Researcher: The target is bacterial S-adenosylmethionine decarboxylase proenzyme: MQALGRHLLVDLYGCNRERLDDPDYITAELQAAAQAAGTRVLGAAFHRFSPGGVTGVLIVQESHLAVHTWPERGYAALDLFTCGHQTDPWAAYQRLRCAFGATQDNVVEVSRGLGAGE

The starting binder is a nanobody, numbered sequentially along its chain: QVQLQESGGGLVQPGGSLRLSCAASGFTVSSYLMNWVRQAPEKGLEWVSAIYYKEGRTYYKDSVKGRFTVSRDNAKNTLYLQMNSLKPEDAAQYYCAKGGYYTINLYAYRGQGTQVTVSS

The predicted pose of the binder on its target:
């Protein structure tokens, strides 16, 4: 039984609040995380909320990496979804955890597309 | 208003060096993430390097680390890419791209590009 993709749902706590409120920093580190996961960036969309917080998605060759931040709480939620045989979403997770300076985290991996056929 | 002009491309032999420049107007390069991207014939845009506006942070695609150096001159509002030890696979149209965009096309704000050709 093979999955079509691997999906990490990530909670990052105790993060650097300035970094969580900076779309350029988040974009740069998501690009680096995509490279670490062995995939390639195709596009992105980001929105910065008032008075703070960023939501966004990096579209990659085989799926997406998404983020939503609460700078006022030092918290970020990540969706790291990859579908290629040679991709590793855990590499993206490790980079992003360090990039945001998380002091605690929670990670769940979900296999997507089990039983959708081959 | 936002304008980016790349220059410094040319023909070079394998192992050679080039320095690309990107003159910016309509915004301050030191206030944004600035990127270098490239496009080879019949291929999509490929991210190469970036420079963030503080902490001295620079980013490189793995295949160019140690060979390419991104920098900026804030007084001239200009971004640079020093390319050493050039390989045939580096041949492409090179663009600089402004950060701070919220679009599906990550590199929408870029110039016309400058051609780098590497030939034996």
């Amino acid at each position: 039984m093979q999955a079509l993709g691997r999906h990490l749902l990530v909670d990052l706590y105790g993060c650097n609040r300035e970094r969580l409120d900076d779309p350029d920093y988040i974009t740069a580190e998501l690009q680096a995380a995509a490279q670490a996961a062995g995939t390639r960036v195709l596009g992105a969309a980001f929105h910065r909320f008032s008075p703070g917080g960023v939501t966004g998605v990096l579209i990659v060759q085989e799926s997406h990496l998404a983020v939503h931040t609460w700078p006022e709480r030092g918290y970020a939620a990540l969706d790291l979804f990859t579908c290629g045989h040679q991709t590793d979403p855990w590499a993206a997770y490790q980079r992003l955890r360090c990039a945001f300076g998380a002091t605690q985290d929670n990670v769940v991996e979900v296999s997507r597309g089990l039983g959708a056929g081959e | 208003q936002v304008q980016l002009q790349e220059s410094g491309g040319g023909l070079v032999q394998p192992g050679g060096s080039l320095r690309l420049s990107c003159a910016a107007s309509g915004f301050t390069v030191s206030s944004y993430l600035m990127n270098w991207v490239r496009q080879a014939p019949e291929k999509g845009l490929e991210w190469v390097s970036a420079i963030y506006y503080k902490e001295g942070r620079t980013y490189y695609k793995d295949s160019v680390k140690g060979r390419f150096t991104v920098s900026r001159d804030n007084a001239k509002n200009t971004l640079y890419l020093q390319m050493n030890s050039l390989k045939p696979e580096d041949a492409a149209q090179y663009y600089c791209a402004k950060g701070g965009y919220y679009t599906i096309n990550l590199y929408a704000y870029r110039g016309q590009g400058t051609q780098v050709t590497v030939s034996s």

Where does it sit?

Modeller: It covers the target's helical stretch from Asp24 to Gln35 and the neighbouring strand around Ala44. Target Asp22, Asp24 and Glu29 make this site acidic. All structures and binding outcomes here are predictions, with no measurements behind them.

Researcher: With threonine in place of Gly99 and tyrosine in place of Ile104, both in CDR3, is binding tighter or looser?

Modeller: Tighter, by prediction, so this candidate becomes the baseline. Both new residues only graze the target, and position 104 loses its backbone hydrogen bond to target Ala44. However, binder Tyr101 gains hydrogen bonds to target Asp24. The loop may settle better, though neither change can be credited alone.

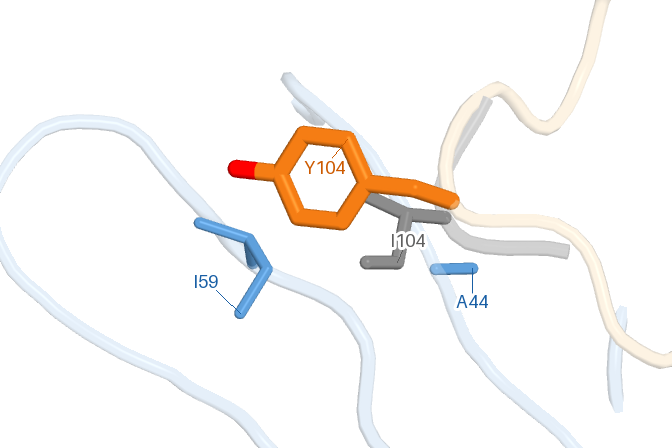
Tyrosine (orange) in place of Ile104 (gray), with target Ala44 and Ile59 (blue). The close-ups each come from a single predicted structure, whose polar contacts are dashed; some don't hold up in repeat predictions, and the text doesn't count them.

Researcher: Does aspartate in place of Tyr102 in CDR3 weaken binding?

Modeller: No, it strengthens predicted binding and is kept. Tyrosine lay against target Phe46 and His47 and bonded to Arg48's backbone; aspartate has no lasting partner. The benefit may be indirect, as binder Tyr101 gains a bond to target Thr27 and binder Tyr104 settles against target Ala45.

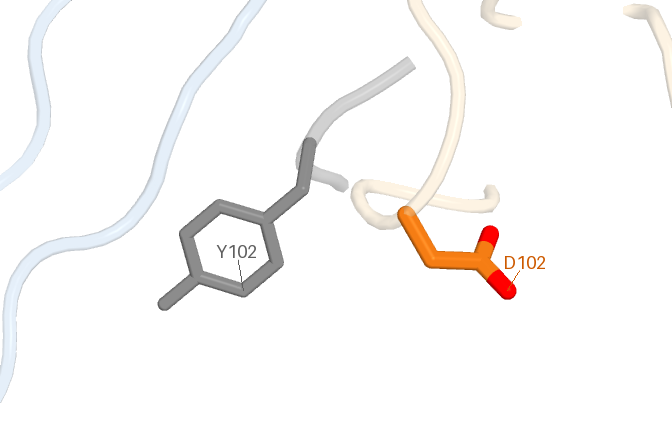
Aspartate in place of Tyr102, with the old binder overlaid on the new pose and no target residue near enough to draw.

Researcher: Does threonine in place of Leu106 in CDR3 reduce binding?

Modeller: No, computed binding increases, and the change stays. Leucine rested against target Thr27 and Ala44. Threonine pairs backbone to backbone with Ala44 and hydrogen-bonds to the target backbone at Ala44 and Phe46. A small hydroxyl side chain seems to suit this strand's exposed polar groups. Binder Trp47 also gains a backbone bond with target Val41, although binder Glu55 loses its salt bridge to target Arg19.

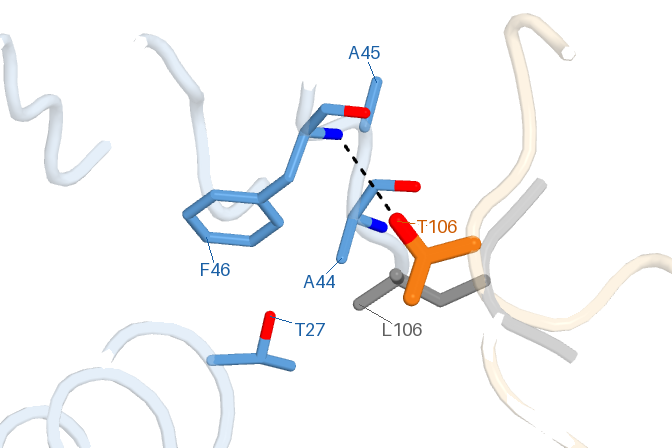
Threonine in place of Leu106, with target Thr27, Ala44, Ala45 and Phe46.

Researcher: What would you anticipate from lysine in place of Tyr53 in CDR2?

Modeller: A predicted improvement, which joins the baseline. A hydrogen bond to target Asp22 becomes a salt bridge, while contact with Asp24 persists. Positive charge plausibly complements this acidic pair.

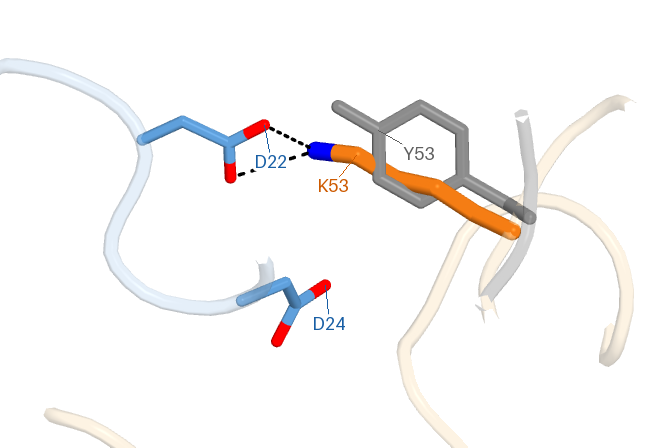
Lysine in place of Tyr53, with target Asp22 and Asp24.

Researcher: With phenylalanine in place of Leu33 in CDR1 and isoleucine in place of Tyr101 in CDR3, is binding tighter or looser?

Modeller: Far looser, by prediction, so the baseline stands. Leucine fitted against the target helix, and tyrosine bonded to target Pro23, Asp24 and Thr27. Isoleucine lacks a hydroxyl for such bonds, but this candidate cannot be placed reliably, leaving its contacts unknown.

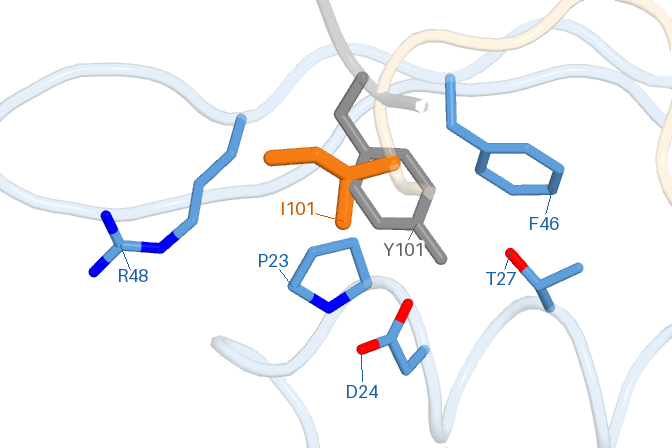
Isoleucine in place of Tyr101, with target Pro23, Asp24, Thr27, Phe46 and Arg48.

Researcher: Does arginine in place of Tyr52 in CDR2 weaken binding?

Modeller: Yes, in the model, so tyrosine stays. It bonds to target Asp22 and lies against Asp24 and Tyr25. Arginine keeps the Tyr25 contact and bridges to target Glu29, but binder Arg57 loses its own bridge there, suggesting competition for one partner.

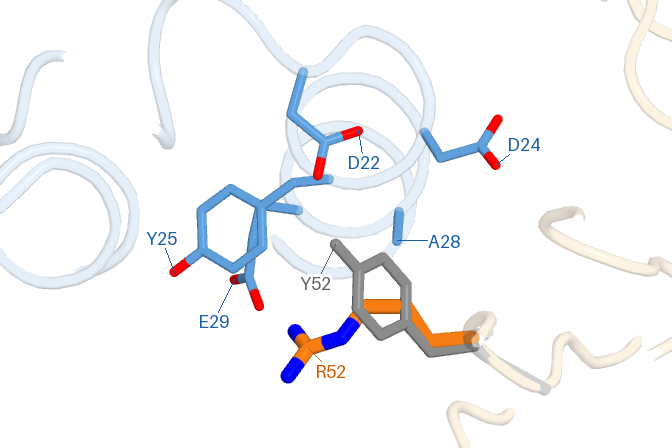
Arginine in place of Tyr52, with target Asp22, Asp24, Tyr25, Ala28 and Glu29.

Researcher: Does phenylalanine in place of Tyr104 reduce binding?

Modeller: No, predicted binding roughly holds, and the baseline is unchanged. Either ring merely brushes target Ala44 and Ala45, so the hydroxyl appears dispensable.

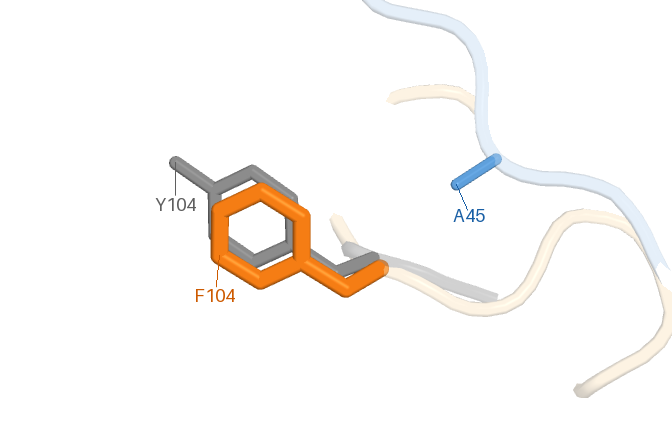
Phenylalanine in place of Tyr104, with target Ala45.

Researcher: What would you anticipate from lysine in place of Tyr52?

Modeller: A large predicted decline, so it is dropped. Lysine bridges to target Asp22 and still touches Tyr25, but loses Asp24, while binder Tyr59 leaves target Ala32. Charge apparently cannot replace the ring's fit.

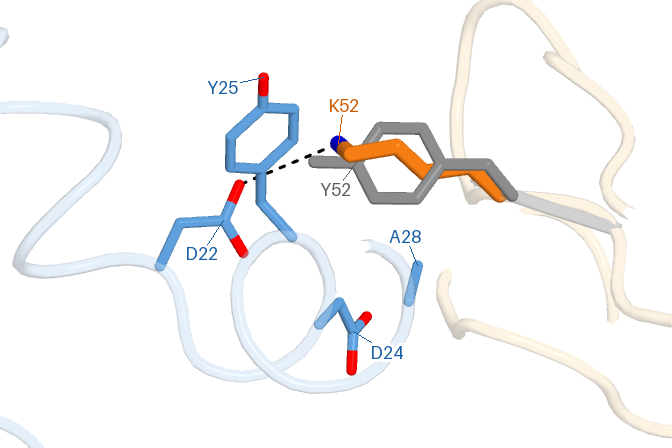
Lysine in place of Tyr52, with target Asp22, Asp24, Tyr25 and Ala28.

Researcher: With leucine in place of Thr106 and phenylalanine in place of Tyr107 in CDR3, is binding tighter or looser?

Modeller: Much looser, as modelled, and neither is kept. Threonine's bonds to the target strand vanish, as does tyrosine's bond to target Gln31. Binder Glu46 also loses its salt bridge to target Arg40. Either missing hydroxyl could contribute.

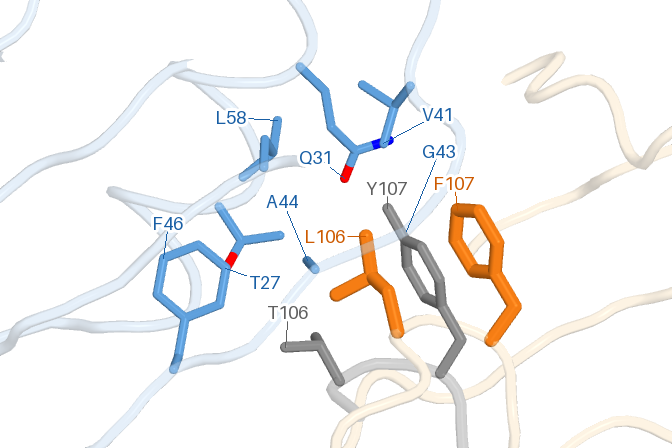
Leucine in place of Thr106 and phenylalanine in place of Tyr107, with target residues including Thr27, Gln31, Ala44 and Phe46.

Researcher: Does valine in place of Tyr52, with glycine in place of Asn105 in CDR3, weaken binding?

Modeller: Yes, predicted binding falls sharply, and both are dropped. No dependable binding arrangement emerges. Valine cannot reproduce tyrosine's bond to target Asp22. Asparagine only skimmed target Ala44, but glycine might loosen the loop.

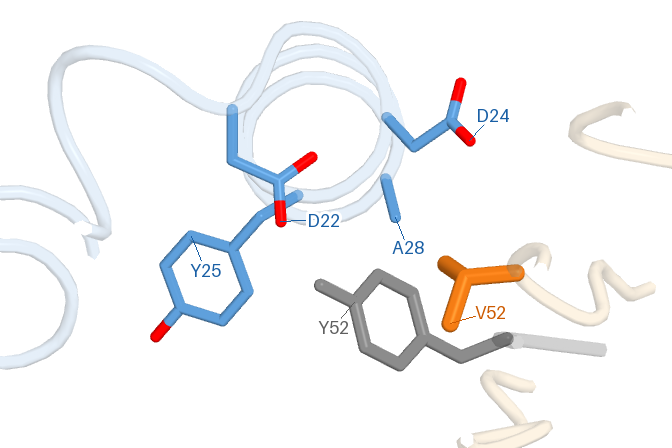
Valine in place of Tyr52, with target Asp22, Asp24, Tyr25 and Ala28.

Researcher: Does phenylalanine in place of Leu33 alone reduce binding?

Modeller: Yes, it reduces computed binding, so leucine stays. The ring keeps leucine's contacts with target Asp24, Thr27 and Ala28 and adds Gln31, but the backbone hydrogen bond to Asp24 disappears. Extra bulk may displace the binder's backbone.

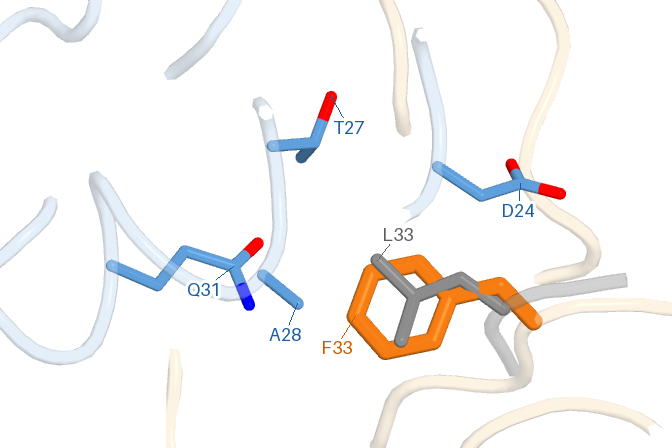
Phenylalanine in place of Leu33, with target Asp24, Thr27, Ala28 and Gln31.

Researcher: What would you anticipate from phenylalanine in place of Tyr107 alone?

Modeller: A steep predicted decline, so tyrosine stays. The ring still rests on target Gly43 and Ala44, but its bond to Gln31 is gone. That points to the hydroxyl, even though binder Trp47 picks up a bond to the same glutamine.

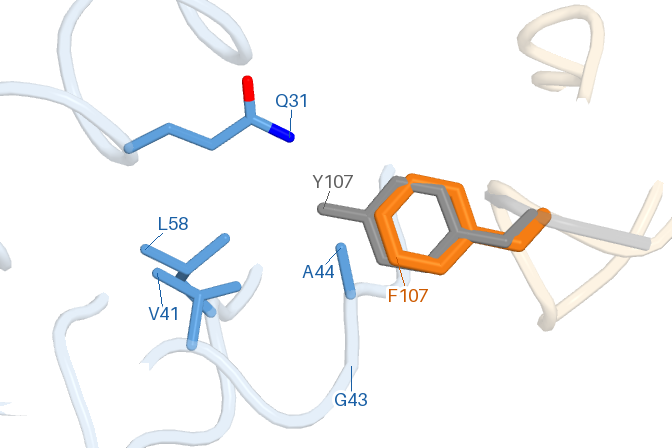
Phenylalanine in place of Tyr107, with target Gln31, Val41, Gly43, Ala44 and Leu58.

Researcher: With lysine in place of Thr99, is binding tighter or looser?

Modeller: Looser, by prediction, and the baseline stands. In the baseline, threonine hydrogen-bonds to target Asp24; lysine only grazes target Phe46. Binder Tyr101 also loses its bonds to the target backbone at Pro23 and Asp24. Although binder Tyr104 gains strand contacts, the longer side chain seems to shift the loop unfavorably.

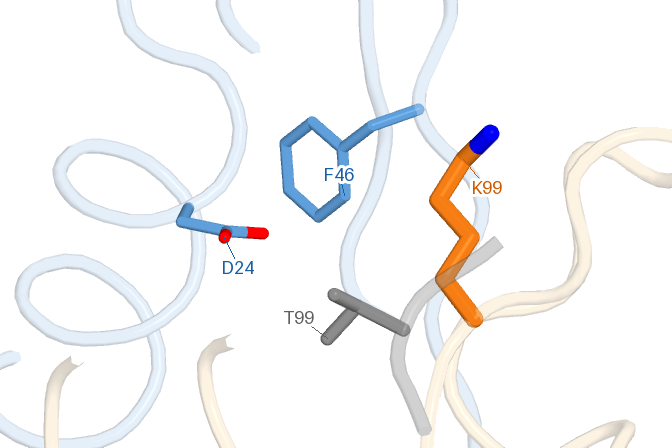
Lysine in place of Thr99, with target Asp24 and Phe46.

Researcher: Does isoleucine in place of Tyr101, with leucine in place of Thr106, weaken binding?

Modeller: Yes, greatly in the model, so neither is kept. Isoleucine retains only contact with target Pro23, and leucine touches target Thr27 and Ala44 without bonding. Hydrogen bonds to helix and strand vanish together, so their separate costs are unclear.

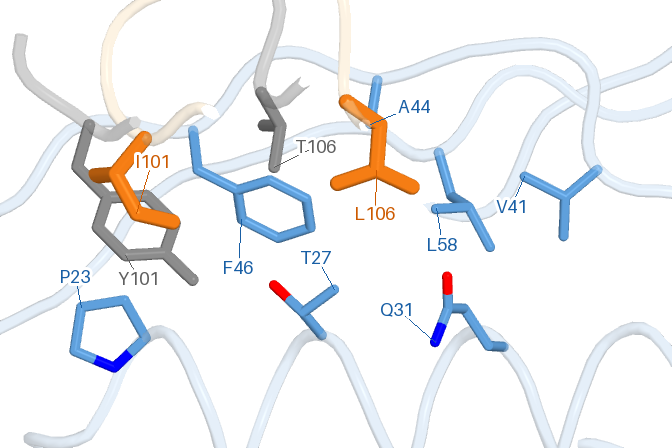
Isoleucine in place of Tyr101 and leucine in place of Thr106, with target residues including Pro23, Thr27, Ala44 and Phe46.

Researcher: Does histidine in place of Tyr52 reduce binding?

Modeller: Yes, expected binding falls, and tyrosine stays. Histidine preserves the packing against target Asp24 and Tyr25 but loses the Asp22 bond, perhaps because its reach is shorter.

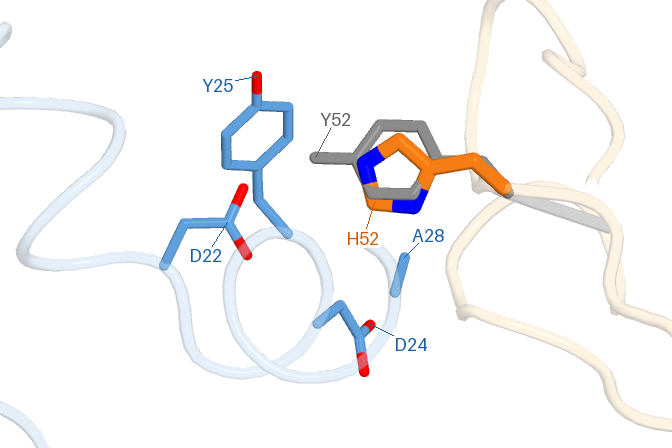
Histidine in place of Tyr52, with target Asp22, Asp24, Tyr25 and Ala28.

Researcher: What would you anticipate from glutamate in place of Tyr107?

Modeller: A large predicted decline, leaving the baseline unchanged. Glutamate removes the ring that covered target Gly43 and Ala44 and the hydroxyl that bonded to Gln31. Burying a charge there may be costly, but the candidate's placement is too uncertain to tell.

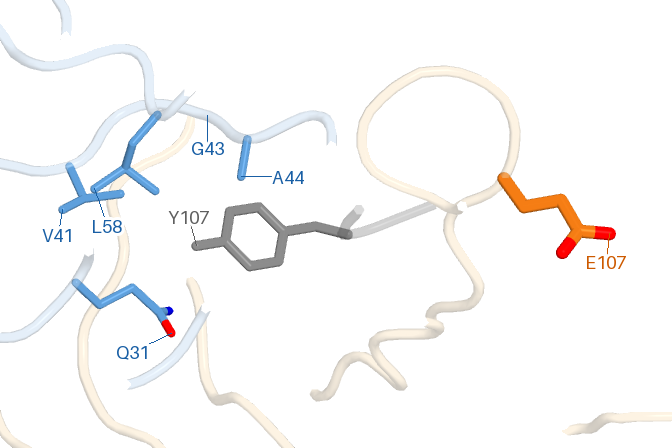
Glutamate in place of Tyr107, overlaid on the earlier design's pose, with target Gln31, Val41, Gly43, Ala44 and Leu58.

Researcher: Which candidate is best overall?

Modeller: The one carrying Lys53, Thr99, Asp102, Tyr104 and Thr106, predicted to bind far better than the start: QVQLQESGGGLVQPGGSLRLSCAASGFTVSSYLMNWVRQAPEKGLEWVSAIYKKEGRTYYKDSVKGRFTVSRDNAKNTLYLQMNSLKPEDAAQYYCAKTGYDTYNTYAYRGQGTQVTVSS

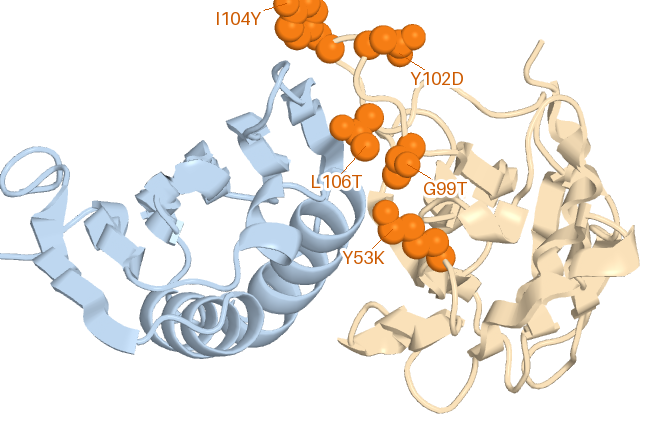
The final complex, with the target pale blue, the binder pale orange and side chains differing from the start as orange spheres.

Researcher: What does this target want from a binder?

Modeller: Around the target's Asp22 and Asp24, the predictions favor a binder with leucine at 33, lysine at 53, threonine at 99, and tyrosines that both pack and hydrogen-bond at 52 and probably 101, which is only changed alongside other positions. They also favor threonine at 106 for the target strand's backbone and tyrosine at 107 for target Gln31. Binder position 104 accepts tyrosine or phenylalanine, and 102 needs no direct contact.

They disfavor a bulky ring at 33, leucine at 106 and losing the hydroxyl at 107. Despite the site's acidity, they favor positive charge selectively: it helps at 53 but hurts at 52 and 99.